The target is the ADP-ribose pyrophosphatase YjhB, a NUDIX family protein from Fodinibius.

Target sequence, possibly a single domain: MESGSIFSHRLRTRVCGLLVRSQKILLTQIYSPAQNALVWMPPGGALKPGETLREALAREFAEETSLEVTVRDLLHINEFIESPFHAIEFFFEVSDPQGEVALGTDPELDEEDQLLRDIQWFPTGDLPEESFSPRSLLAVIRNWENRQSLPISEHK

Starting binder: GFEAYFFPPTAYLYAYLLRVVGRKDPEAARAVREYVEEKLRRGEVSLDTPDEVAEIVRDGFREKGYPEYAAFIERLYERMQ

Co-folded model of the target and the binder:
């Protein structure tokens, strides 16, 4: 019997942007209904069929932050594997933001149901570590000046 | 606050998906809740994983004649990934 569920055991691919300015990084706060938790992470989201990683990142970053950015180098890959979740997350440096930061909203959801809850700049040296995802990315952000020298991928 | 007891993580996802549709259409959400409860009672489905939860909720909306809400659930779940 072939699986009848397009959702079963899916490997997910996500892409996020690291925008660091003046020793602060832009983070979004996401509500995860599956975990019933609020998590800080770089702006980003899942690929749509037919998109490159860079195209998906530009789209998701603009949707979540209202900023147009230039996508630079890939800095980090995180493999998130916590049953039943399985995702590969790509983290690119982004730069040259155009526009004014504004929290994106999903027009199909009421305010209290929005998955994207907040957007803030955090000092790279004072991150919200207890509610930050992925934890493997913390070292990249804390050592921003050496970001090109760090290992590119880590397992969750 | 809600009662101080432990749900499986999937219970929160299930409640969330029904609530976001329920704010738009309480009757549709109720119909799907009843559909899912009956399937669970008969042992025909499980809510052990987030994918199973999203699938049965989407299927419930289709079965109950709300294909627009089924499509909405798919889009919403994709954003959670």
């Amino acid at each position: 019997m072939e699986s009848g569920s397009i959702f079963s055991h899916r490997l997910r691919t996500r892409v996020c942007g690291l925008l660091v300015r003046s020793q602060k990084i832009l983070l979004t706060q996401i509500y995860s209904p599956a975990q019933n938790a609020l998590v800080w992470m770089p702006p980003g989201g899942a690929l749509k069929p037919g998109e490159t990683l860079r195209e998906a990142l530009a789209r998701e970053f603009a949707e979540e932050t209202s900023l147009e950015v230039t996508v630079r180098d890939l800095l980090h890959i995180n493999e998130f594997i916590e049953s039943p979740f399985h995702a590969i997350e790509f983290f690119f440096e982004v730069s040259d933001p155009q526009g004014e930061v504004a929290l994106g909203t999903d027009p199909e959801l009421d305010e209290e149901d929005q998955l994207l809850r907040d957007i803030q700049w955090f000092p790279t040296g004072d991150l919200p570590e207890e509610s930050f995802s992925p934890r493997s990315l913390l070292a990249v952000i804390r050592n921003w000046e050496n970001r090109q020298s760090l290992p590119i991928s880590e397992h969750k | 606050g809600f009662e101080a007891y432990f749900f499986p993580p999937t219970a929160y996802l299930y409640a969330y998906l029904l609530r976001v549709v329920g704010r738009k259409d309480p009757e549709a959400a109720r119909a799907v809740r009843e559909y899912v409860e009956e399937k669970l009672r008969r042992g025909e489905v499980s809510l052990d994983t987030p994918d199973e939860v999203a699938e049965i909720v989407r299927d419930g909306f289709r079965e109950k004649g709300y294909p627009e809400y089924a499509a909405f659930i798919e889009r919403l779940y994709e954003r959670m990934q």

Every structure and every effect on binding described here is a computer prediction, not a measurement.

## Candidate 1

What does A11P do to predicted affinity for the target?

It leaves it about the same. Neither alanine nor proline at this site in the binder's first helix keeps a steady target contact. Nearby, binder Y5 and P9 settle against the target's A34–Q35 loop, while binder D51 loses its hydrogen bond to the backbone of target H9. The starting binder remains the working design.

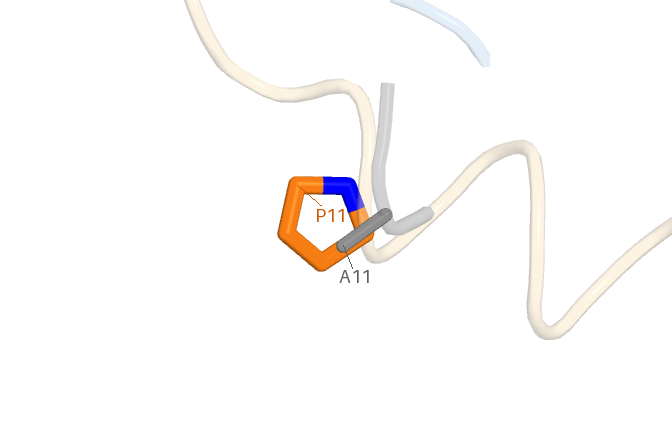
A11P, with no target residue close enough to draw; close-ups show old side chains in gray, new ones in orange and target residues in blue. Only one of the repeated predictions is pictured each time, with dashes for its possible hydrogen bonds; the discussion ignores those that don't recur across predictions.

## Candidate 2

Is the T49W and R79M variant worth pursuing?

No, predicted binding is far worse. Binder T49, in a loop, rests against target P84, and R79 in helix 4 forms a salt bridge with target D106. Tryptophan may be too bulky and methionine has no charge, but the variant cannot be docked reliably, so either could be responsible. Both are dropped.

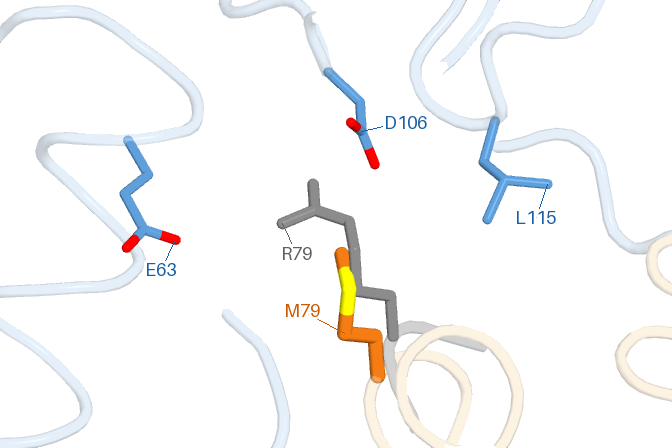
R79M laid onto the earlier design's pose, with target E63, D106 and L115.

## Candidate 3

With Y16Q and F72L, would the binder hold on more firmly?

No, far less firmly in the model, which finds no convincing placement. Binder Y16 in helix 1 lies against target P33, D113 and L115 and hydrogen-bonds to the D113 backbone. Binder F72 in helix 4 covers target E108 and L109. Removing both rings plausibly costs too much packing surface, and neither mutation is kept.

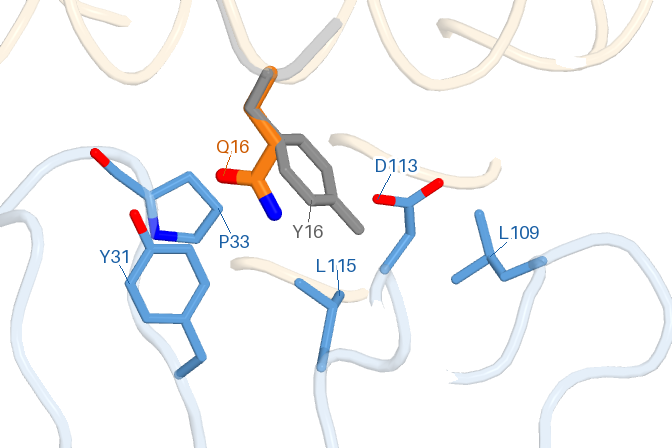
Y16Q laid onto the earlier design's pose, with target Y31, P33, L109, D113 and L115.

## Candidate 4

Would A4R and Y12N help or hurt the interaction?

They are predicted to help. Binder loop position 4 has no lasting target contact either way. In helix 1, Y12 leans on target N36, whereas N12 only grazes P33, A34 and N36. Binder Y16 gains contact with target Y31, and binder R58 with target F7, though binder L13 leaves target P33. The smaller residue may let the helix seat better, but the two mutations' effects cannot be separated. Both enter the working design.

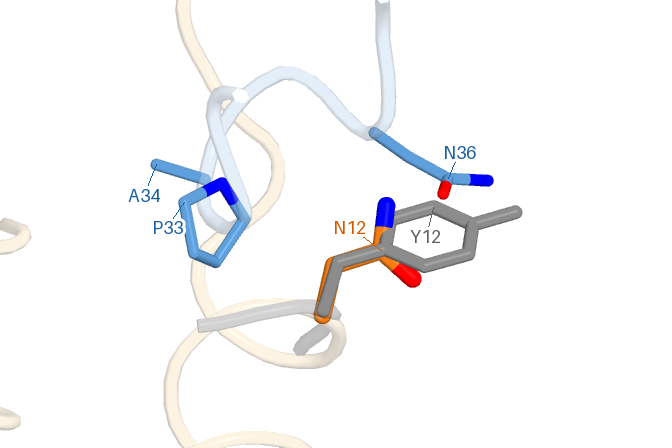
Y12N beside target P33, A34 and N36.

## Candidate 5

Is P8T with Y16V an upgrade?

No, it is a large predicted downgrade, with no dependable binding pose. Binder P8, early in helix 1, has no regular target contact, so suspicion falls on Y16. Valine can neither span target Y31, P33, D113 and L115 nor supply tyrosine's hydroxyl for hydrogen bonding. The pair is discarded.

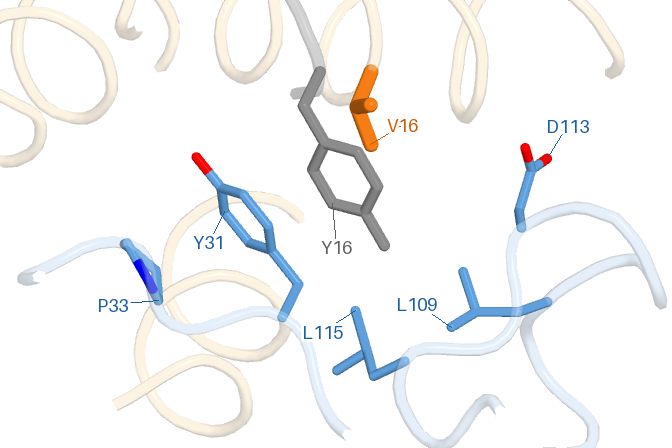
Y16V with target Y31, P33, L109, D113 and L115.

## Candidate 6

Were the binder to carry P9F and D51M, how would it fare?

Likely worse than the working design, which stays. In helix 1, F9 lies against target A34 and Q35, where proline only brushed A34. In helix 3, M51 keeps aspartate's contact with target F7 and adds S8 and P84, but loses the hydrogen bond to the target's H9 backbone. Binder Y16 also parts from target Y31. The added nonpolar packing apparently fails to repay these losses.

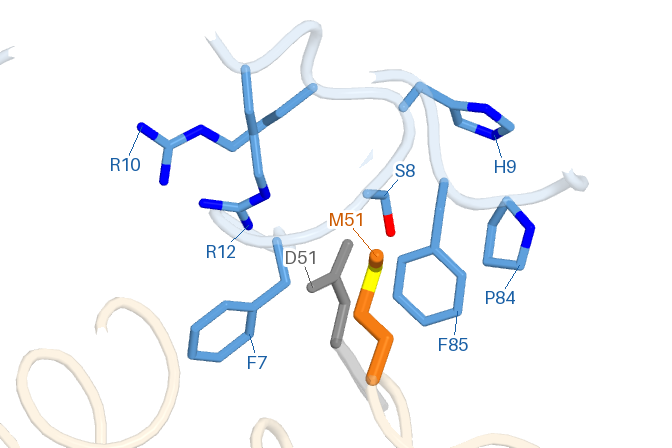
D51M among target F7, S8, H9, R12 and P84.

## Candidate 7

What does M80A do to computed affinity?

It reduces it. Binder M80 in helix 4 reaches both target P33 and L115, while alanine reaches only P33. Binder Y16 also loses target Y31, and binder Q81 its hydrogen bond to target R12. Methionine's long nonpolar side chain seems to fill this patch and steady its neighbours, and it is retained.

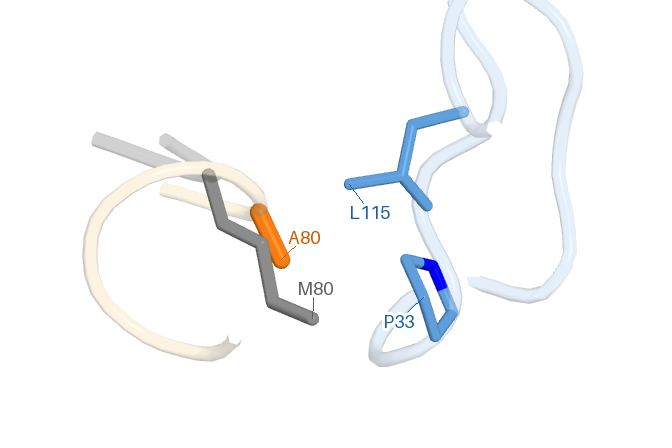
M80A with target P33 and L115.

## Candidate 8

Is the P8R and R58H variant worth pursuing?

Yes, it is predicted to bind better. Binder position 8 still makes no steady contact, and H58 in helix 3 sits against target F7 as arginine did. Binder N12 now nestles against target A34 and hydrogen-bonds to its backbone, while binder E78 and R79 lose contact with target R10 and D106, respectively. The closer fit at N12 may explain the gain, though neither mutation can be singled out. Both are carried forward.

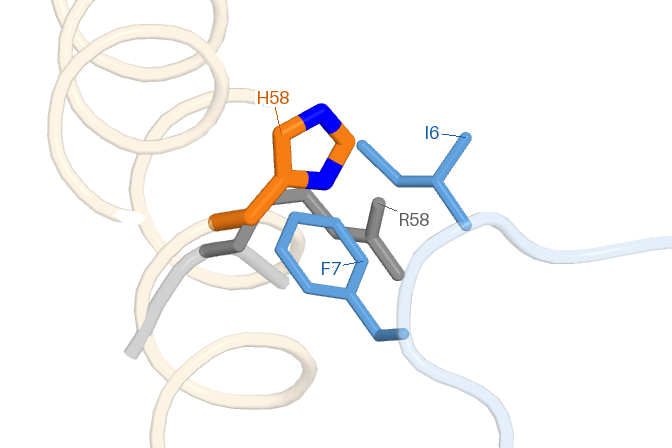
R58H next to target I6 and F7.

## Candidate 9

With R19H and E55I, would the binder grip more firmly?

No, its predicted grip is far weaker, and its position becomes uncertain. Binder R19 in helix 1 forms a salt bridge with target D113, which the shorter, mostly neutral histidine is unlikely to preserve. Binder E55 in helix 3 lies against target F7, and branched isoleucine may fit poorly there. Either could matter, and neither is adopted.

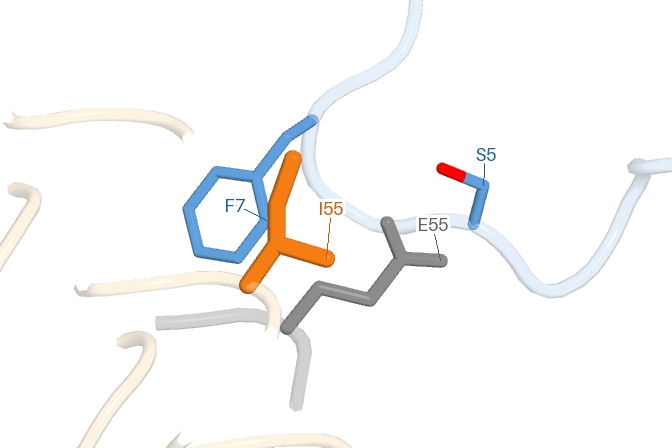
E55I near target S5 and F7.

## Candidate 10

Would E52Y and R75K help or hurt?

They hurt predicted binding and are set aside. Binder position 52 in helix 3 stays off the target. In helix 4, R75 forms a salt bridge with target E108, which K75 hardly reaches, suggesting that charge alone is not enough. Binder Y77 gains contact with target I6, but binder D51 loses its hydrogen bond to target H9.

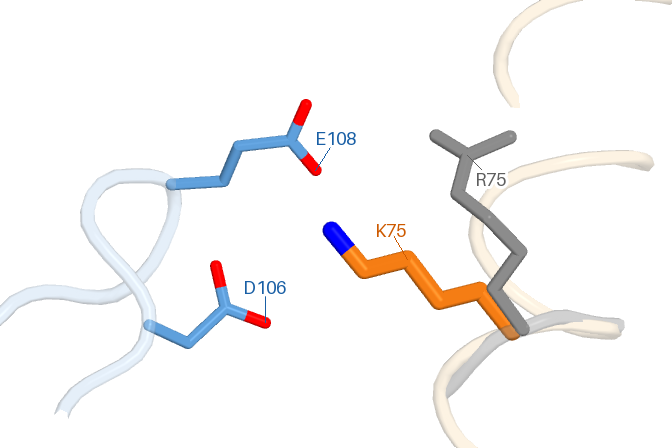
R75K with target D106 and E108.

## Candidate 11

Is N12R with Y77F an upgrade?

No, it is a modelled downgrade. Arginine at binder position 12 rests on target N36, giving up asparagine's packing and backbone hydrogen bond at A34. Binder F77 in helix 4 still meets target F7. Binder E55 gains a hydrogen bond to target S5, while binder D51 loses one to target H9. The lost fit at A34 is a plausible cause, and N12 and Y77 both stay.

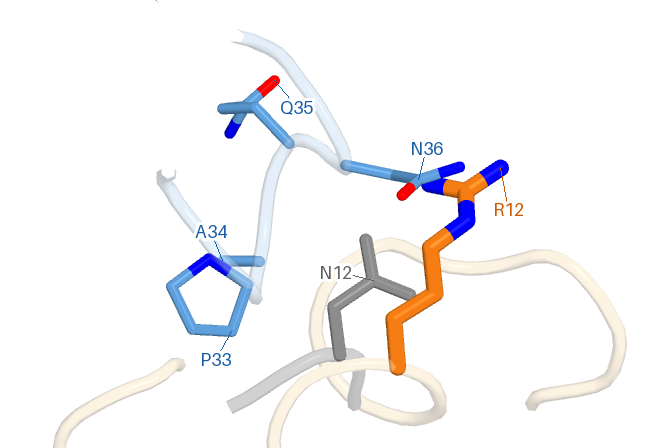
N12R alongside target P33, A34, Q35 and N36.

## Candidate 12

Were the binder to carry Y14F, how would it compare?

Likely on par with the working design, which is unchanged. Neither ring at this helix 1 position engages the target, so the hydroxyl has no interface contact to lose.

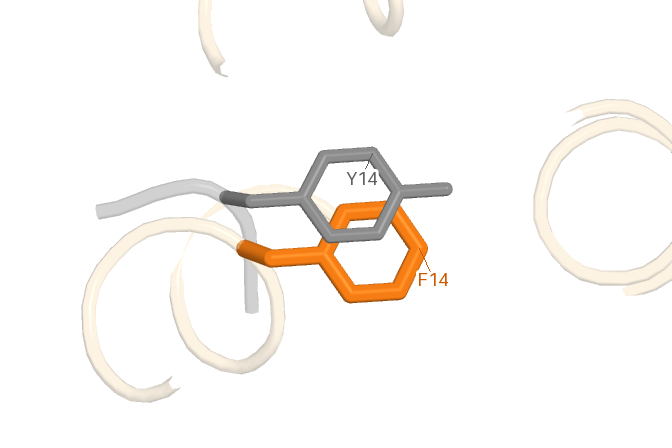
Y14F, with no target residue near enough to show.

## Candidate 13

What do R75Y and M80V do to expected affinity?

They lower it. Binder Y75 trades the salt bridge with target E108 for packing and a hydrogen bond at D106, while V80 still touches target P33 and L115. Binder N12 shifts its hydrogen bonding from target A34 to Y31 and P33, and binder Y16 loses Y31. As with R75K, the missing salt bridge may matter, though the shorter valine could contribute. Neither is kept.

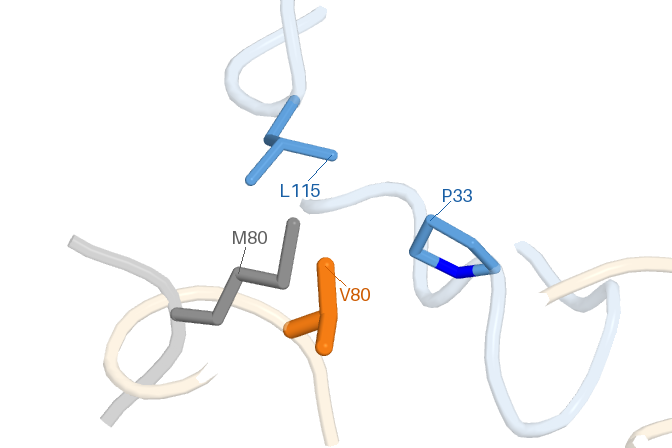
M80V with target P33 and L115.

## Candidate 14

Is D48E worth pursuing?

Not for binding, which is predicted to be about the same. Binder D48, in a loop, only skims target P84. Glutamate keeps the charge and makes no steady contact, so little changes and D48 stays.

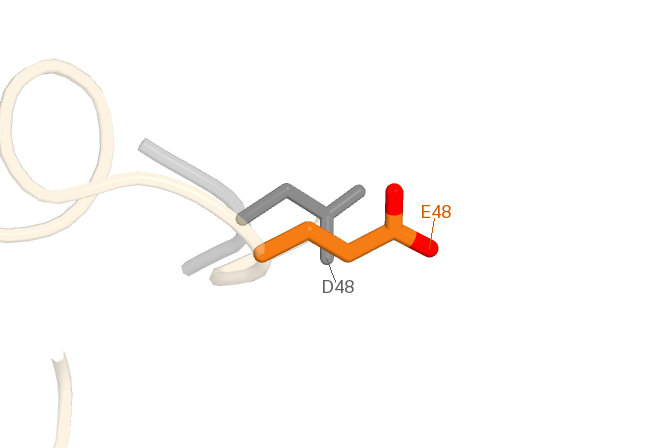
D48E, with no target residue in drawing range.

## Candidate 15

With K24N and E55W, would the binder hold more firmly?

No, far less firmly in the prediction. Binder K24 in helix 1 hydrogen-bonds to the backbone of target E108, whereas the shorter asparagine merely grazes D110. Binder W55 touches target M1 as well as F7, but the whole binder shifts and N12 loses its hold on target A34. Lost reach, added bulk or both may displace it. The pair is dropped.

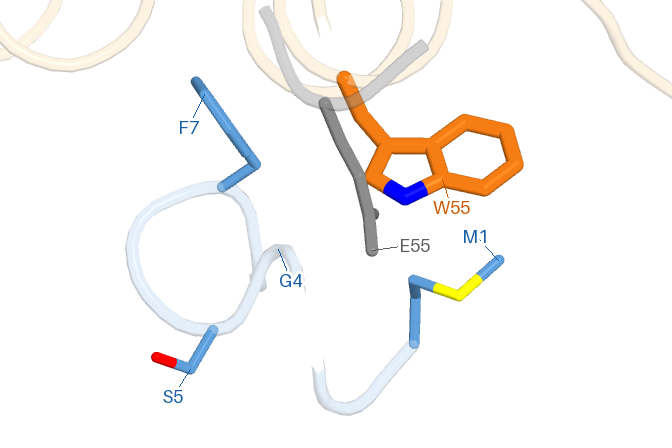
W55 from the E55W mutation, with target M1, G4, S5 and F7.

## Candidate 16

Would the binder mutation F7N help or hurt?

It is predicted to help, and joins the working design. Neither residue at this loop position touches the target consistently, so contacts do not explain the gain. Asparagine might suit the approach to helix 1 better.

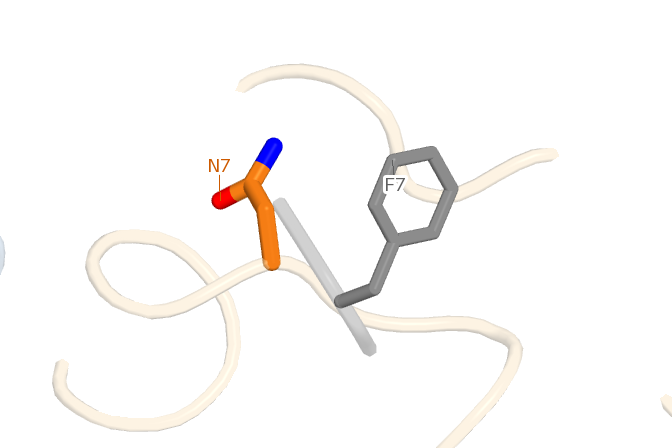
Binder F7N, with no target residue close enough to appear.

## Candidate 17

Is A11L with Y14F an upgrade?

Yes, a predicted upgrade, and both are kept. Neither helix 1 position makes steady target contact, so any benefit is presumably indirect, perhaps through the binder's own packing. Y14F alone changed little in an earlier working design, which points tentatively to leucine or the combination.

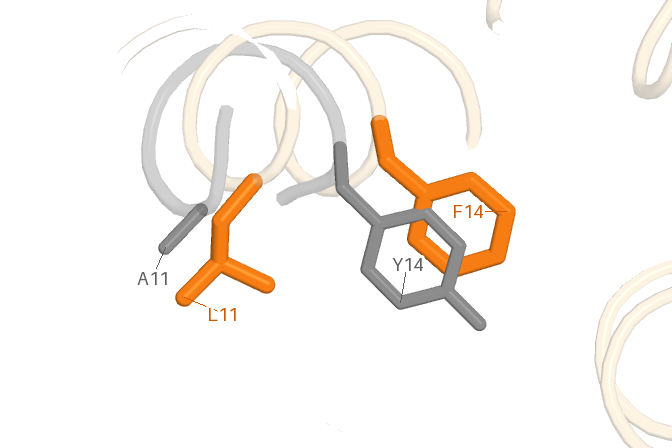
A11L and Y14F, with no target residue near enough to draw.

## The final design

Candidate 17 is the best overall, with a confidently modelled interface and far better predicted binding than the start. It carries A4R, F7N, P8R, A11L, Y12N, Y14F and R58H.

Final binder: GFERYFNRPTLNLFAYLLRVVGRKDPEAARAVREYVEEKLRRGEVSLDTPDEVAEIVHDGFREKGYPEYAAFIERLYERMQ

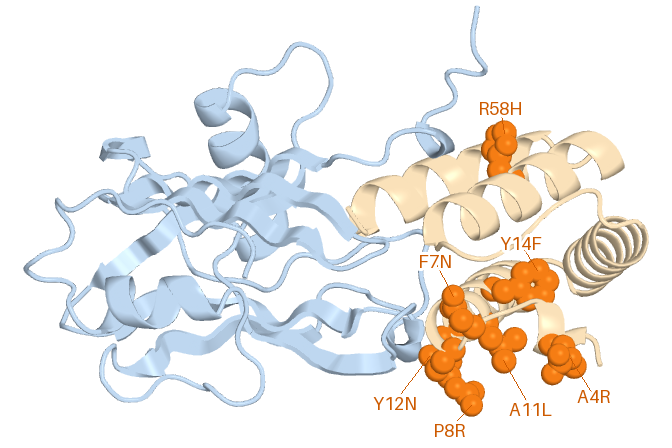
The final complex, with the target pale blue, the binder pale orange and side chains that differ from the start as orange spheres.

## What does this target want from a binder?

The predictions favor large side chains over target P33, L109 and L115: aromatic Y16 and F72, and long, nonpolar M80, supported by V20 and L76. Along the target's acidic E108–D113 stretch, they favor long, positive residues, with binder R19, R23 and R75 forming salt bridges and K24 reaching the backbone. Small, polar N12 suits the backbone of target A34. On the other side, binder D51, A54, E55, H58 and Y77 surround target F7, while D51 and Q81 engage target R12.

The predictions argue against cutting M80 back to alanine. More tentatively, since these mutations came in pairs, they disfavor replacing Y16 or the positive residues facing the acidic stretch, and putting large or hydrophobic substitutes at binder positions 49, 51 and 55. Extra contacts alone do not ensure better predicted binding, and positions off the interface, such as binder residue 7, can improve it.